Changing a minibinder against cerato-platanin

The binder covered a surface of cerato-platanin from Teratosphaeria made largely of loops, with short stretches of helix and strand, where charged side chains lay among exposed aromatic rings. Every binding effect described here is a prediction from modelled structures, not a measurement.

Target sequence: MKTSIATTLLAAASYAAATRVSYDTVYSDKSLSLTRTPCSYGSNGLMTKYGWKNVGEIPTKYVGGSSDVAAWNSDKCGQCYQVDYNGKTIHMLAIDYAGNGLNIAKGGLDELTNGNAYYIGVIDATVTKVDLGSCLTGSSKREATFKA

Starting binder, 94 residues: MKLDFDGPFSSIRIYKRSEKGDNYRQEIEAEPKDGDIIYVRIKKIPGEEPNTYELMIKLEKKKKGEFYMEIYDNITYEEAIEKIKKAFEEVKKK

Structure prediction before any mutation:
Amino acid sequence: MKTSIATTLLAAASYAAATRVSYDTVYSDKSLSLTRTPCSYGSNGLMTKYGWKNVGEIPTKYVGGSSDVAAWNSDKCGQCYQVDYNGKTIHMLAIDYAGNGLNIAKGGLDELTNGNAYYIGVIDATVTKVDLGSCLTGSSKREATFKA
Amino acid sequence: MKLDFDGPFSSIRIYKRSEKGDNYRQEIEAEPKDGDIIYVRIKKIPGEEPNTYELMIKLEKKKKGEFYMEIYDNITYEEAIEKIKKAFEEVKKK
């Protein structure tokens, strides 16, 4: 007599809601001052925490705005977002407010759309909050990892 | 829409950034009262209804070393303009 016990493992499915992602060429302007954003000064401000005065001083590939950065000195200032679209992935560091989702550097949306950001204007993408180190480059990436 | 604000402007930028016109941005920086700097930013919210905007108003009071910021979401262009007008009026009346 043979007795078999089958153990069934049920994986919980997680649904990530699609997020609107659009672009603004202002986030490609390295001279853009952080004082024009909610993320300048204050305890959560990026000028206060890291001494970054403008976009060009931020050691990251793409910056932008997020609807999570809804007020002056938001605790979402500096939040790193992973954006996935059609098998492509980019990271965006939030420095600003944006209505209804993310508004990112044009280069980021071009990377996701094969250079078609101007034509498309806005996409629906999978957006995930990730650690700051995912947005930072070089020695700044190592430093942020130690702080996490 | 017409910008009908009193006082000198230090900068004005108006531009459209996509084939479909979804990326509209208007910025104004002005000093309507000595030492009081207003910065305003109107942005079209891309992918929403055509007359759907965000507005940021920053008031810097240089003599007091203070500033205030308000963000308005999901408003019409006309509502944004009215809020900007009231902000300028309030600064001038003080």
């Amino acid at each position: 007599m043979k007795t078999s016990i089958a153990t069934t493992l049920l994986a919980a499915a997680s649904y990530a809601a699609a997020t609107r992602v659009s672009y603004d060429t202002v986030y490609s302007d390295k001279s853009l001052s952080l004082t024009r954003t909610p993320c300048s000064y204050g305890s959560n401000g990026l000028m206060t925490k890291y001494g970054w005065k403008n976009v060009g001083e931020i050691p990251t590939k793409y910056v932008g705005g997020s609807s999570d950065v809804a007020a002056w000195n938001s605790d979402k200032c500096g939040q790193c977002y992973q954006v996935d679209y059609n098998g492509k992935t980019i990271h965006m560091l939030a420095i600003d407010y944006a209505g209804n989702g993310l508004n990112i550097a044009k280069g980021g949306l071009d990377e996701l759309t094969n250079g078609n950001a101007y034509y498309i204007g806005v996409i629906d993408a999978t957006v995930t909050k990730v650690d700051l180190g995912s947005c930072l480059t070089g020695s700044s990436k190592r430093e942020a990892t130690f702080k996490a | 829409m017409k910008l009908d604000f009193d006082g000198p402007f230090s900068s004005i930028r108006i531009y459209k950034r996509s084939e479909k016109g979804d990326n509209y941005r208007q910025e104004i920086e002005a000093e309507p009262k000595d030492g009081d700097i207003i910065y305003v930013r109107i942005k079209k919210i891309p992918g929403e209804e055509p007359n759907t905007y965000e507005l940021m108003i920053k008031l810097e009071k240089k003599k007091k070393g203070e500033f205030y910021m308000e963000i308005y979401d999901n408003i019409t262009y006309e509502e944004a303009i009215e809020k900007i007008k009231k902000a300028f009026e309030e600064v001038k009346k003080k």

The binder met this surface with five strands and a connecting loop. Each trial altered the best design so far, called the reference, and was compared with it.

Trial 1. Arg17Tyr, in the first strand, was predicted to bind more tightly. The arginine had hydrogen-bonded to target Thr25. The tyrosine lay against target Tyr23, Asp24 and Thr25, with a hydrogen bond to Asp24 and another from its backbone to Tyr23. The ring's broader contact probably helped, and this design became the reference.

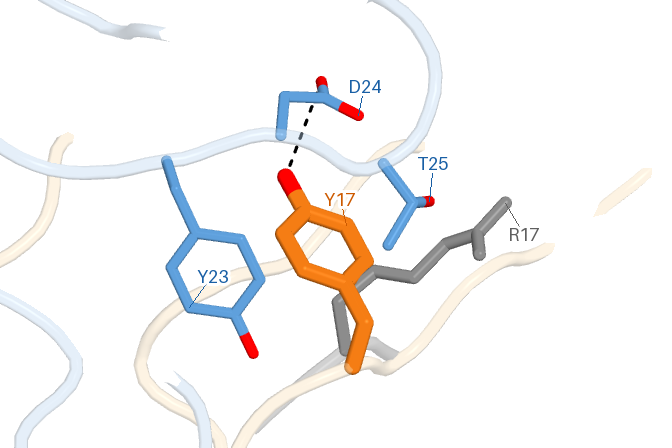
Arg17Tyr beside target Tyr23, Asp24 and Thr25, with the old side chain gray, the new one orange and target residues blue. Each close-up shows one of several predicted models, with close polar atoms joined by dashes; the text goes by what most predictions agree on, which may be fewer bonds.

Trial 2. Glu60Ile, in the fourth strand, ranked lower and was dropped. Neither side chain touched the target steadily. Binder Met69, Ile71 and Asp73 lost contacts with target Thr37, Pro38 and Tyr97, respectively, so the effect may have been indirect.

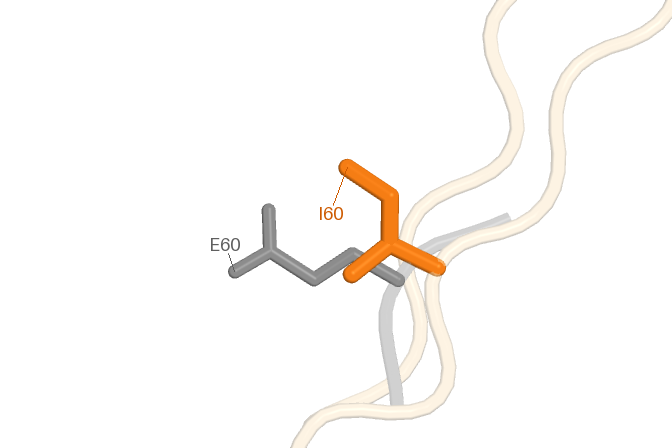
Glu60Ile, with no target residue near enough to draw.

Trial 3. With Ile71Val, in the fifth strand, predicted binding was weaker. Isoleucine had reached target Pro38, Ala71 and Tyr97, whereas valine, one carbon smaller, touched only Tyr97. Poorer filling of this nonpolar patch was a plausible cause. The reference stayed.

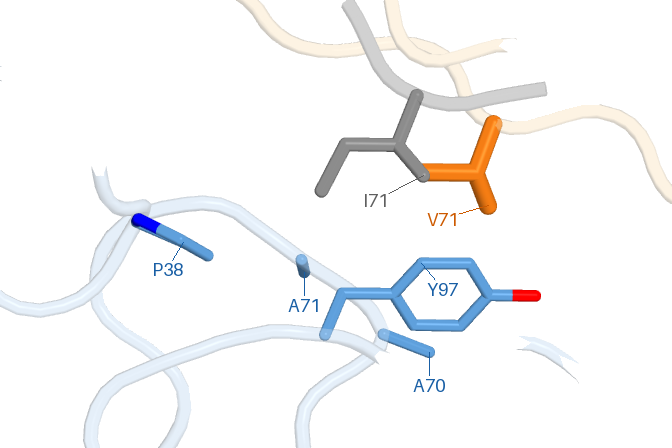
Ile71Val with target Pro38, Ala70, Ala71 and Tyr97.

Trial 4. Tyr39Phe in the third strand, Ile45Gln in a loop and Ile71Val together ranked lower. Phe39 still rested on target Arg36, and Gln45 traded a glancing contact with Gly99 for a hydrogen bond to Ser22 and packing against Asn103. Val71 again reached only Tyr97, while binder Tyr17 lost its hold on target Tyr23. The cost could not be assigned to one change, and none was kept.

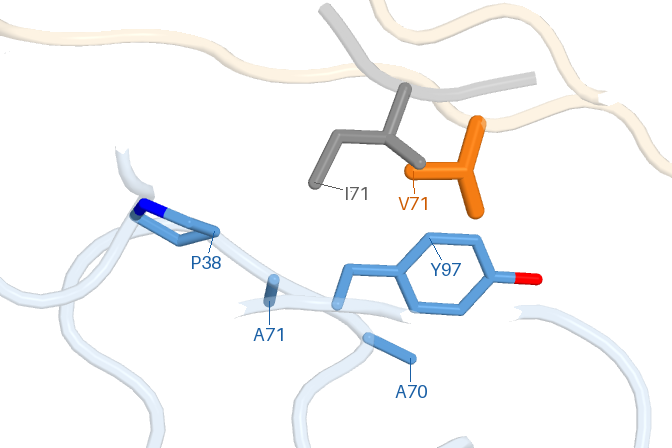
Ile71Val with target Pro38, Ala70, Ala71 and Tyr97.

Trial 5. Gly21Pro in a loop, with Tyr68Lys and Ile71Val in the fifth strand, was predicted to bind more tightly. Positions 21 and 68 had no steady target contact before or after, and Val71 touched only target Tyr97. The binder shifted, however: its Tyr15 settled on target Arg36, and its Tyr17 left Tyr23 for Val26 and a hydrogen bond to Asp29. Proline may have stiffened the loop, but neither it nor Lys68 was tested alone. All three changes were carried forward, including the valine that had ranked lower by itself.

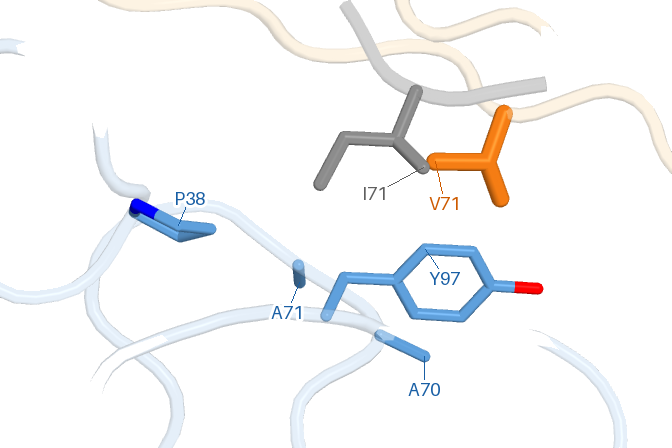
Ile71Val with target Pro38, Ala70, Ala71 and Tyr97.

Trial 6. Glu19Pro in the first strand and Phe67Ile in the fifth gave a lower-ranking design, which was discarded. Glu19 had made a hydrogen bond to target Tyr23 and a salt bridge to Lys106, while touching Thr25 and Tyr118. Proline kept only the Thr25 contact. Ile67 lay on target Trp72 as phenylalanine had, making position 19 the likelier cause.

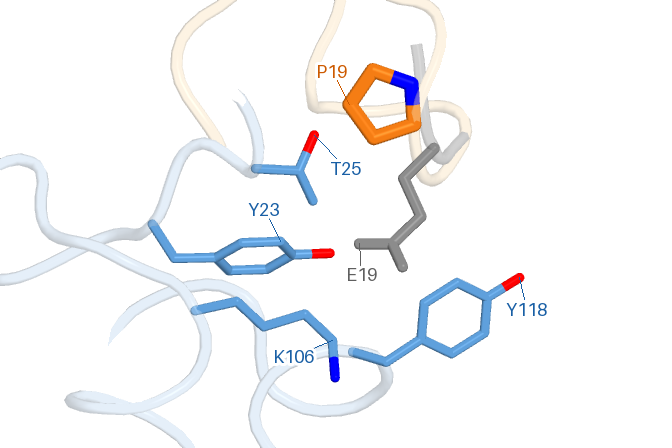
Glu19Pro with target Tyr23, Thr25, Lys106 and Tyr118.

Trial 7. Tyr39Val and Phe67Gly, in the third and fifth strands, ranked higher and entered the reference. Valine preserved the contact with target Arg36, while glycine only grazed Trp72. Binder Tyr17 gained a hydrogen bond to Arg36, Glu27 packed against that arginine, and Glu29 hydrogen-bonded to target Thr35. Removing bulk may have let these neighbours fit better, although the two changes could not be separated.

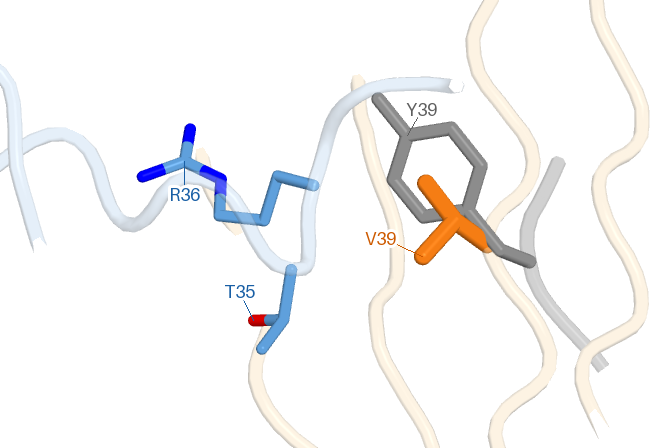
Tyr39Val with target Thr35 and Arg36.

Trial 8. Tyr17Met and Arg41Asn, in the first and third strands, were predicted to bind far more weakly. Tyr17 had packed on target Val26 and hydrogen-bonded to Asp29 and Arg36; methionine, lacking the ring and hydroxyl, merely brushed Asp24. Arg41 had paired with target Asp96 and bonded to the Tyr97 backbone, whereas the short, neutral asparagine made no steady contact. Either loss could have mattered, and both changes were rejected.

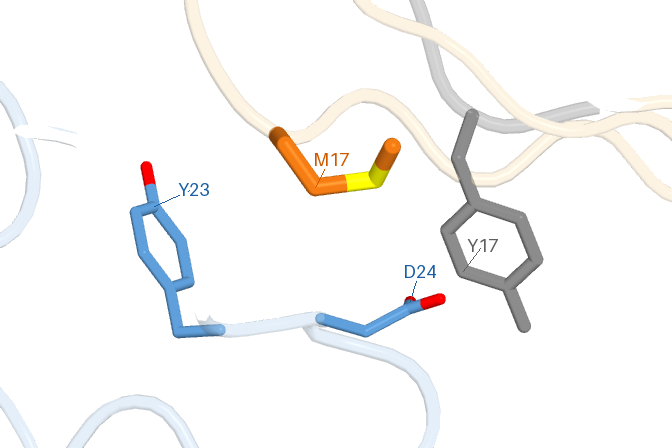
Tyr17Met near target Tyr23 and Asp24, with the old binder laid onto the new pose.

Trial 9. Arg25Asp, in the second strand, ranked far lower and was not kept. The arginine had formed salt bridges with target Asp24 and Asp96, packed against Val26 and hydrogen-bonded to Tyr27. Aspartate did none of this. It was probably both too short and repelled by the acidic pair, and as a lone change it gave clear evidence for the value of Arg25.

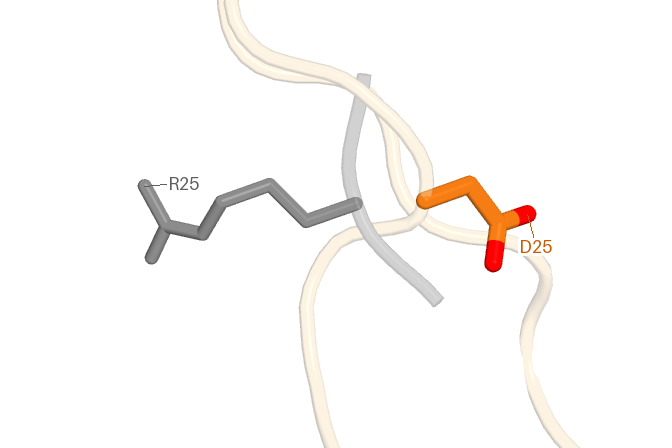
Arg25Asp, with the old binder laid onto the new pose and no target residue near enough to draw.

Trial 10. Lys62Gln, in a loop, left the ranking about level. Both side chains rested on target Tyr41, suggesting that this contact did not need a positive charge. The reference retained lysine.

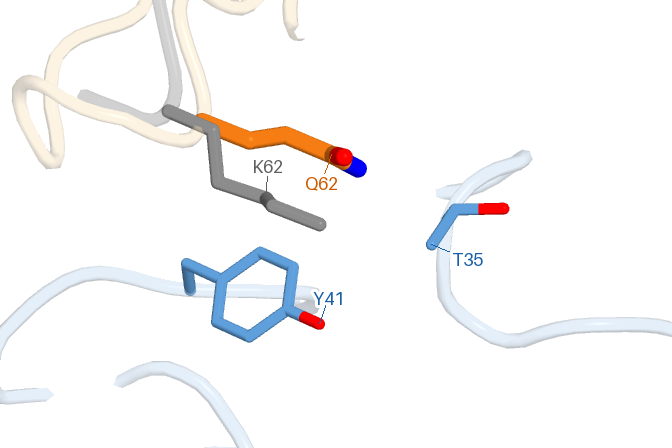
Lys62Gln with target Thr35 and Tyr41.

Trial 11. Glu48Arg in a loop and Gly67Lys in the fifth strand were predicted to bind more weakly. Glu48 had only skimmed target Asn100; arginine hydrogen-bonded to the Gly99 backbone, and Lys67 packed against Trp72. Yet the contacts with target Arg36 and Thr35 gained in trial 7 disappeared, perhaps outweighing these additions. Neither change was retained.

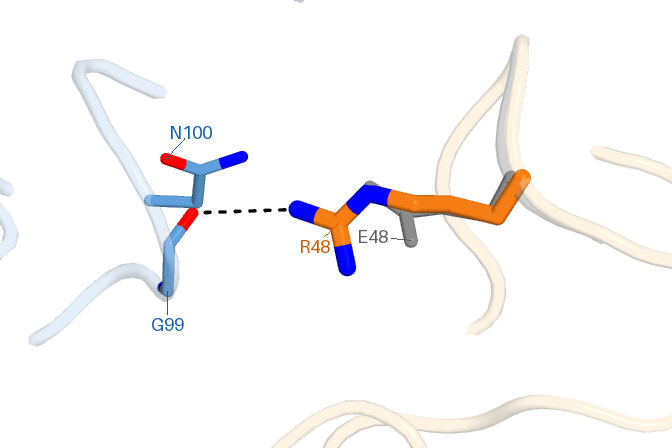
Glu48Arg with target Gly99 and Asn100.

Trial 12. Glu19Met in the first strand, Glu29Asn in the second and Gly47Gln in a loop ranked far lower. Met19 lay against target Tyr23 and Asp24 but lacked glutamate's hydrogen bond and its salt bridge to Lys106. Asn29 stayed on Arg36 without bonding to Thr35, and Gln47 lost glycine's faint contacts with Arg20 and Val122. The missing polar bonds were a plausible shared cause. The reference stood.

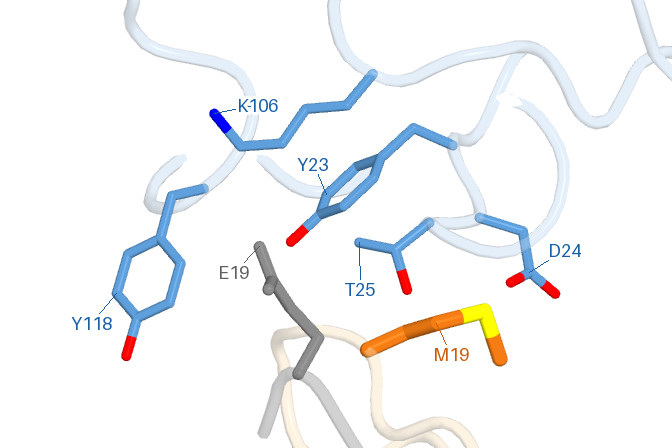
Glu19Met with target Tyr23, Asp24, Thr25, Lys106 and Tyr118.

Trial 13. Glu54Arg, in the fourth strand, was predicted to bind about as well as the reference, which stayed in place. Arginine gave up a hydrogen bond to the target Gly99 backbone but packed against Gly99 and still touched Tyr97. A long side chain of either charge apparently served here.

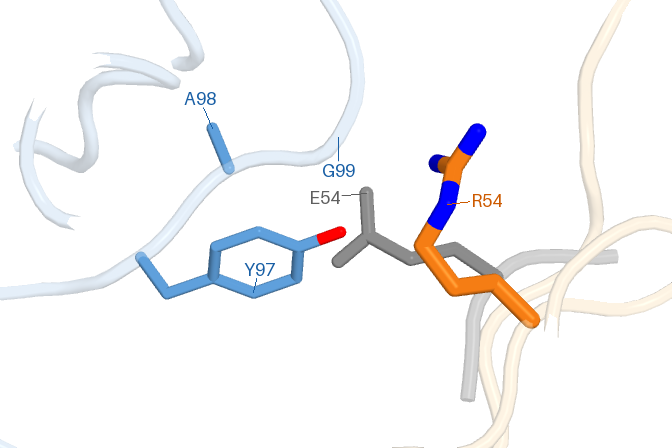
Glu54Arg with target Tyr97, Ala98 and Gly99.

Trial 14. Glu19Pro, Val39Tyr and the loop change Lys63Glu ranked lower and were set aside. Proline again shed Glu19's polar bonds, scarcely reaching target Thr25. Tyr39 lay on Arg36 as valine had, and position 63 made no steady contact either way. Binder Tyr17 also lost its bonds to target Asp29 and Arg36. The result fitted a preference for Glu19 without isolating it.

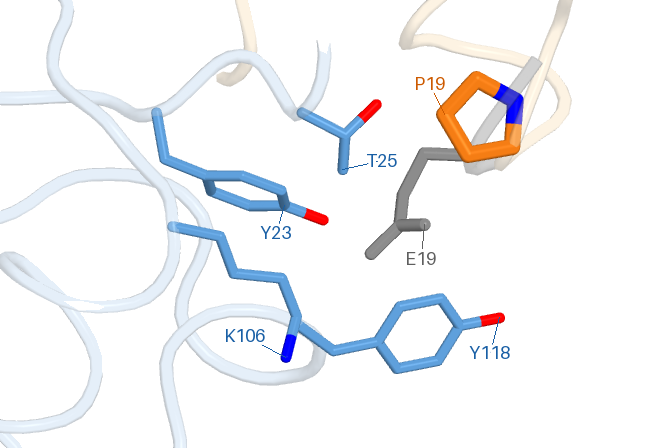
Glu19Pro with target Tyr23, Thr25, Lys106 and Tyr118.

Trial 15. With Val39Glu and Arg41His in the third strand and Pro46Leu in a loop, predicted binding was far weaker. Glu39 gained a salt bridge to target Arg36, and Leu46 touched Gly121 as proline had. His41 packed on and hydrogen-bonded to Tyr97 but lost the salt bridge to Asp96, while binder Tyr17 let go of target Asp29 and Arg36. The new charge pair apparently could not compensate, and all three changes were dropped.

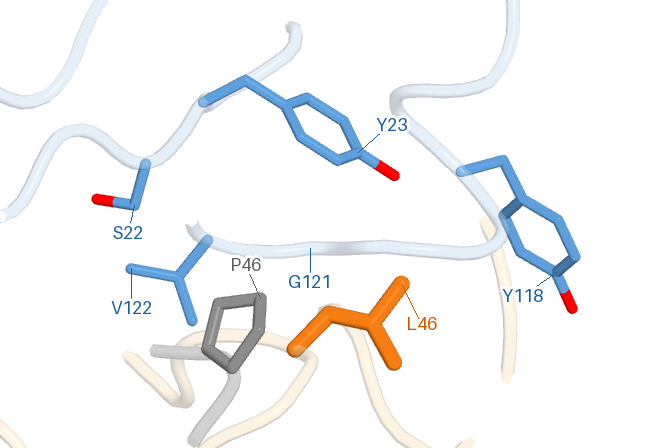
Pro46Leu with target Ser22, Tyr23, Tyr118, Gly121 and Val122.

Trial 16. Lys20Leu, Lys43Arg and Met56Ile, in the first, third and fourth strands, ranked far lower. Leu20 lost lysine's packing and hydrogen bond with target Tyr118. Arg43, although still positive, only brushed Asp24 and Asn103, where lysine had made a salt bridge and a hydrogen bond. Ile56 exchanged several faint contacts for packing on Tyr97. The whole binder shifted, obscuring the individual effects, and the design was discarded.

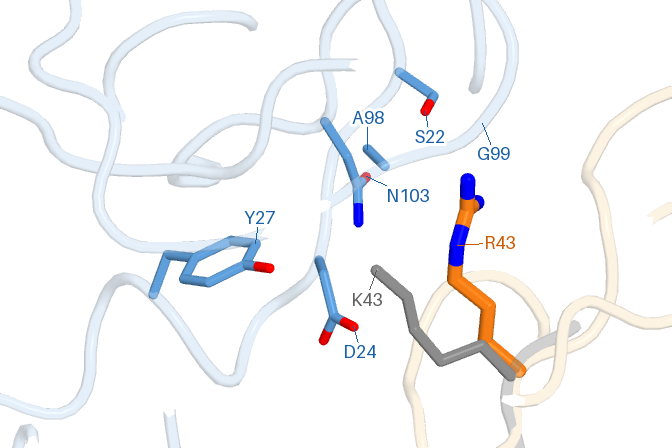
Lys43Arg with target Ser22, Asp24, Tyr27, Ala98, Gly99 and Asn103.

Trial 17. Lys58Ala, in the fourth strand, was predicted to bind more weakly and was rejected. Lysine had packed against target Trp72 and hydrogen-bonded to Ser40 and the backbones of Thr35 and Thr37. Alanine made no steady contact, presumably because it could neither reach this loop nor donate side-chain hydrogen bonds.

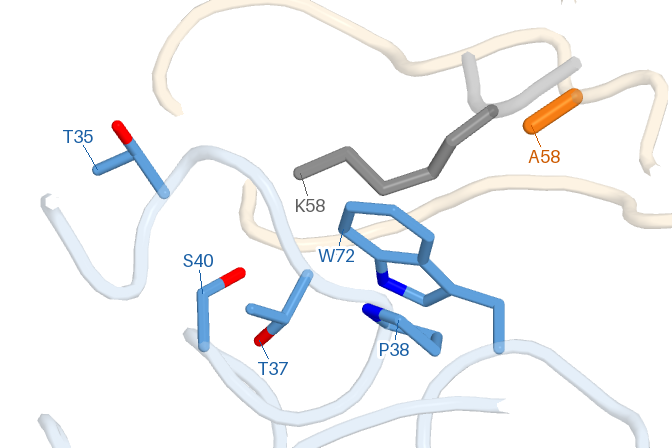
Lys58Ala with target Thr35, Thr37, Pro38, Ser40 and Trp72.

Trial 18. Lys58Tyr also ranked lower, so lysine remained. Tyrosine kept the bonds to target Thr37 and Ser40 and packed on Thr37, Pro38 and Trp72, but missed the Thr35 backbone. Binder Tyr17, Glu27 and Glu29 also lost contacts with target Arg36 or Thr35. A rigid ring with one hydroxyl seemed a poorer fit than a flexible chain whose amino group could serve several partners.

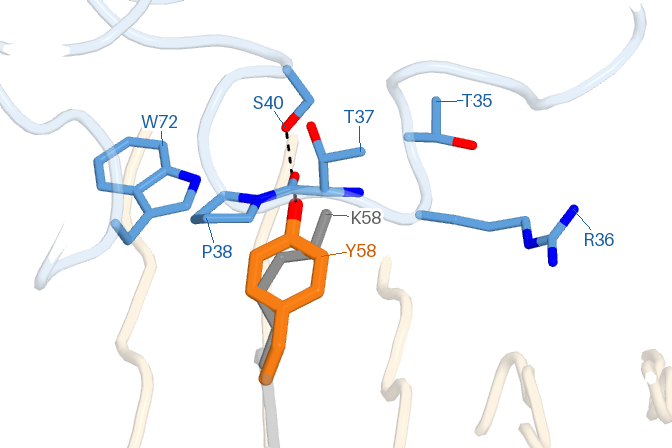
Lys58Tyr with target Thr35, Arg36, Thr37, Pro38, Ser40 and Trp72.

The best design was that of trial 7, carrying Arg17Tyr, Gly21Pro, Tyr39Val, Phe67Gly, Tyr68Lys and Ile71Val. It ranked far higher than the starting binder, and its interface was predicted with confidence.

Final binder: MKLDFDGPFSSIRIYKYSEKPDNYRQEIEAEPKDGDIIVVRIKKIPGEEPNTYELMIKLEKKKKGEGKMEVYDNITYEEAIEKIKKAFEEVKKK

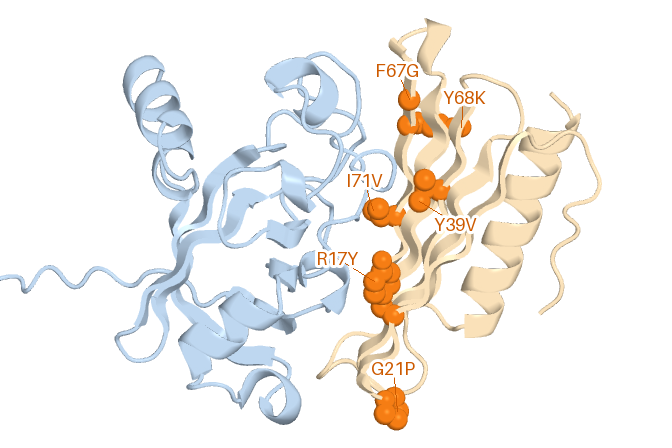
The final complex, with the target pale blue, the binder pale orange and side chains that differ from the start as orange spheres.

For this target, the predictions favored long, positive side chains facing its Asp24 and Asp96: binder Arg25 most clearly, with Arg41 and Lys43 supported only by combined changes. They also favored Lys58 for bonding to the target loop from Thr35 to Ser40, and Tyr17 for packing on Val26 while bonding to Asp29 and Arg36. Every design that replaced binder Glu19, the partner of target Tyr23 and Lys106, ranked lower, though always with other changes present.

Small residues at binder positions 39 and 67 were favored as a pair, and nonpolar Met69 and Val71 covered target Tyr97, although valine ranked higher only in combination. Positions 54 and 62 each tolerated another long, polar side chain. The predictions argued against an acid at 25, alanine or tyrosine at 58, and new contacts that came at the expense of the network around target Thr35 and Arg36.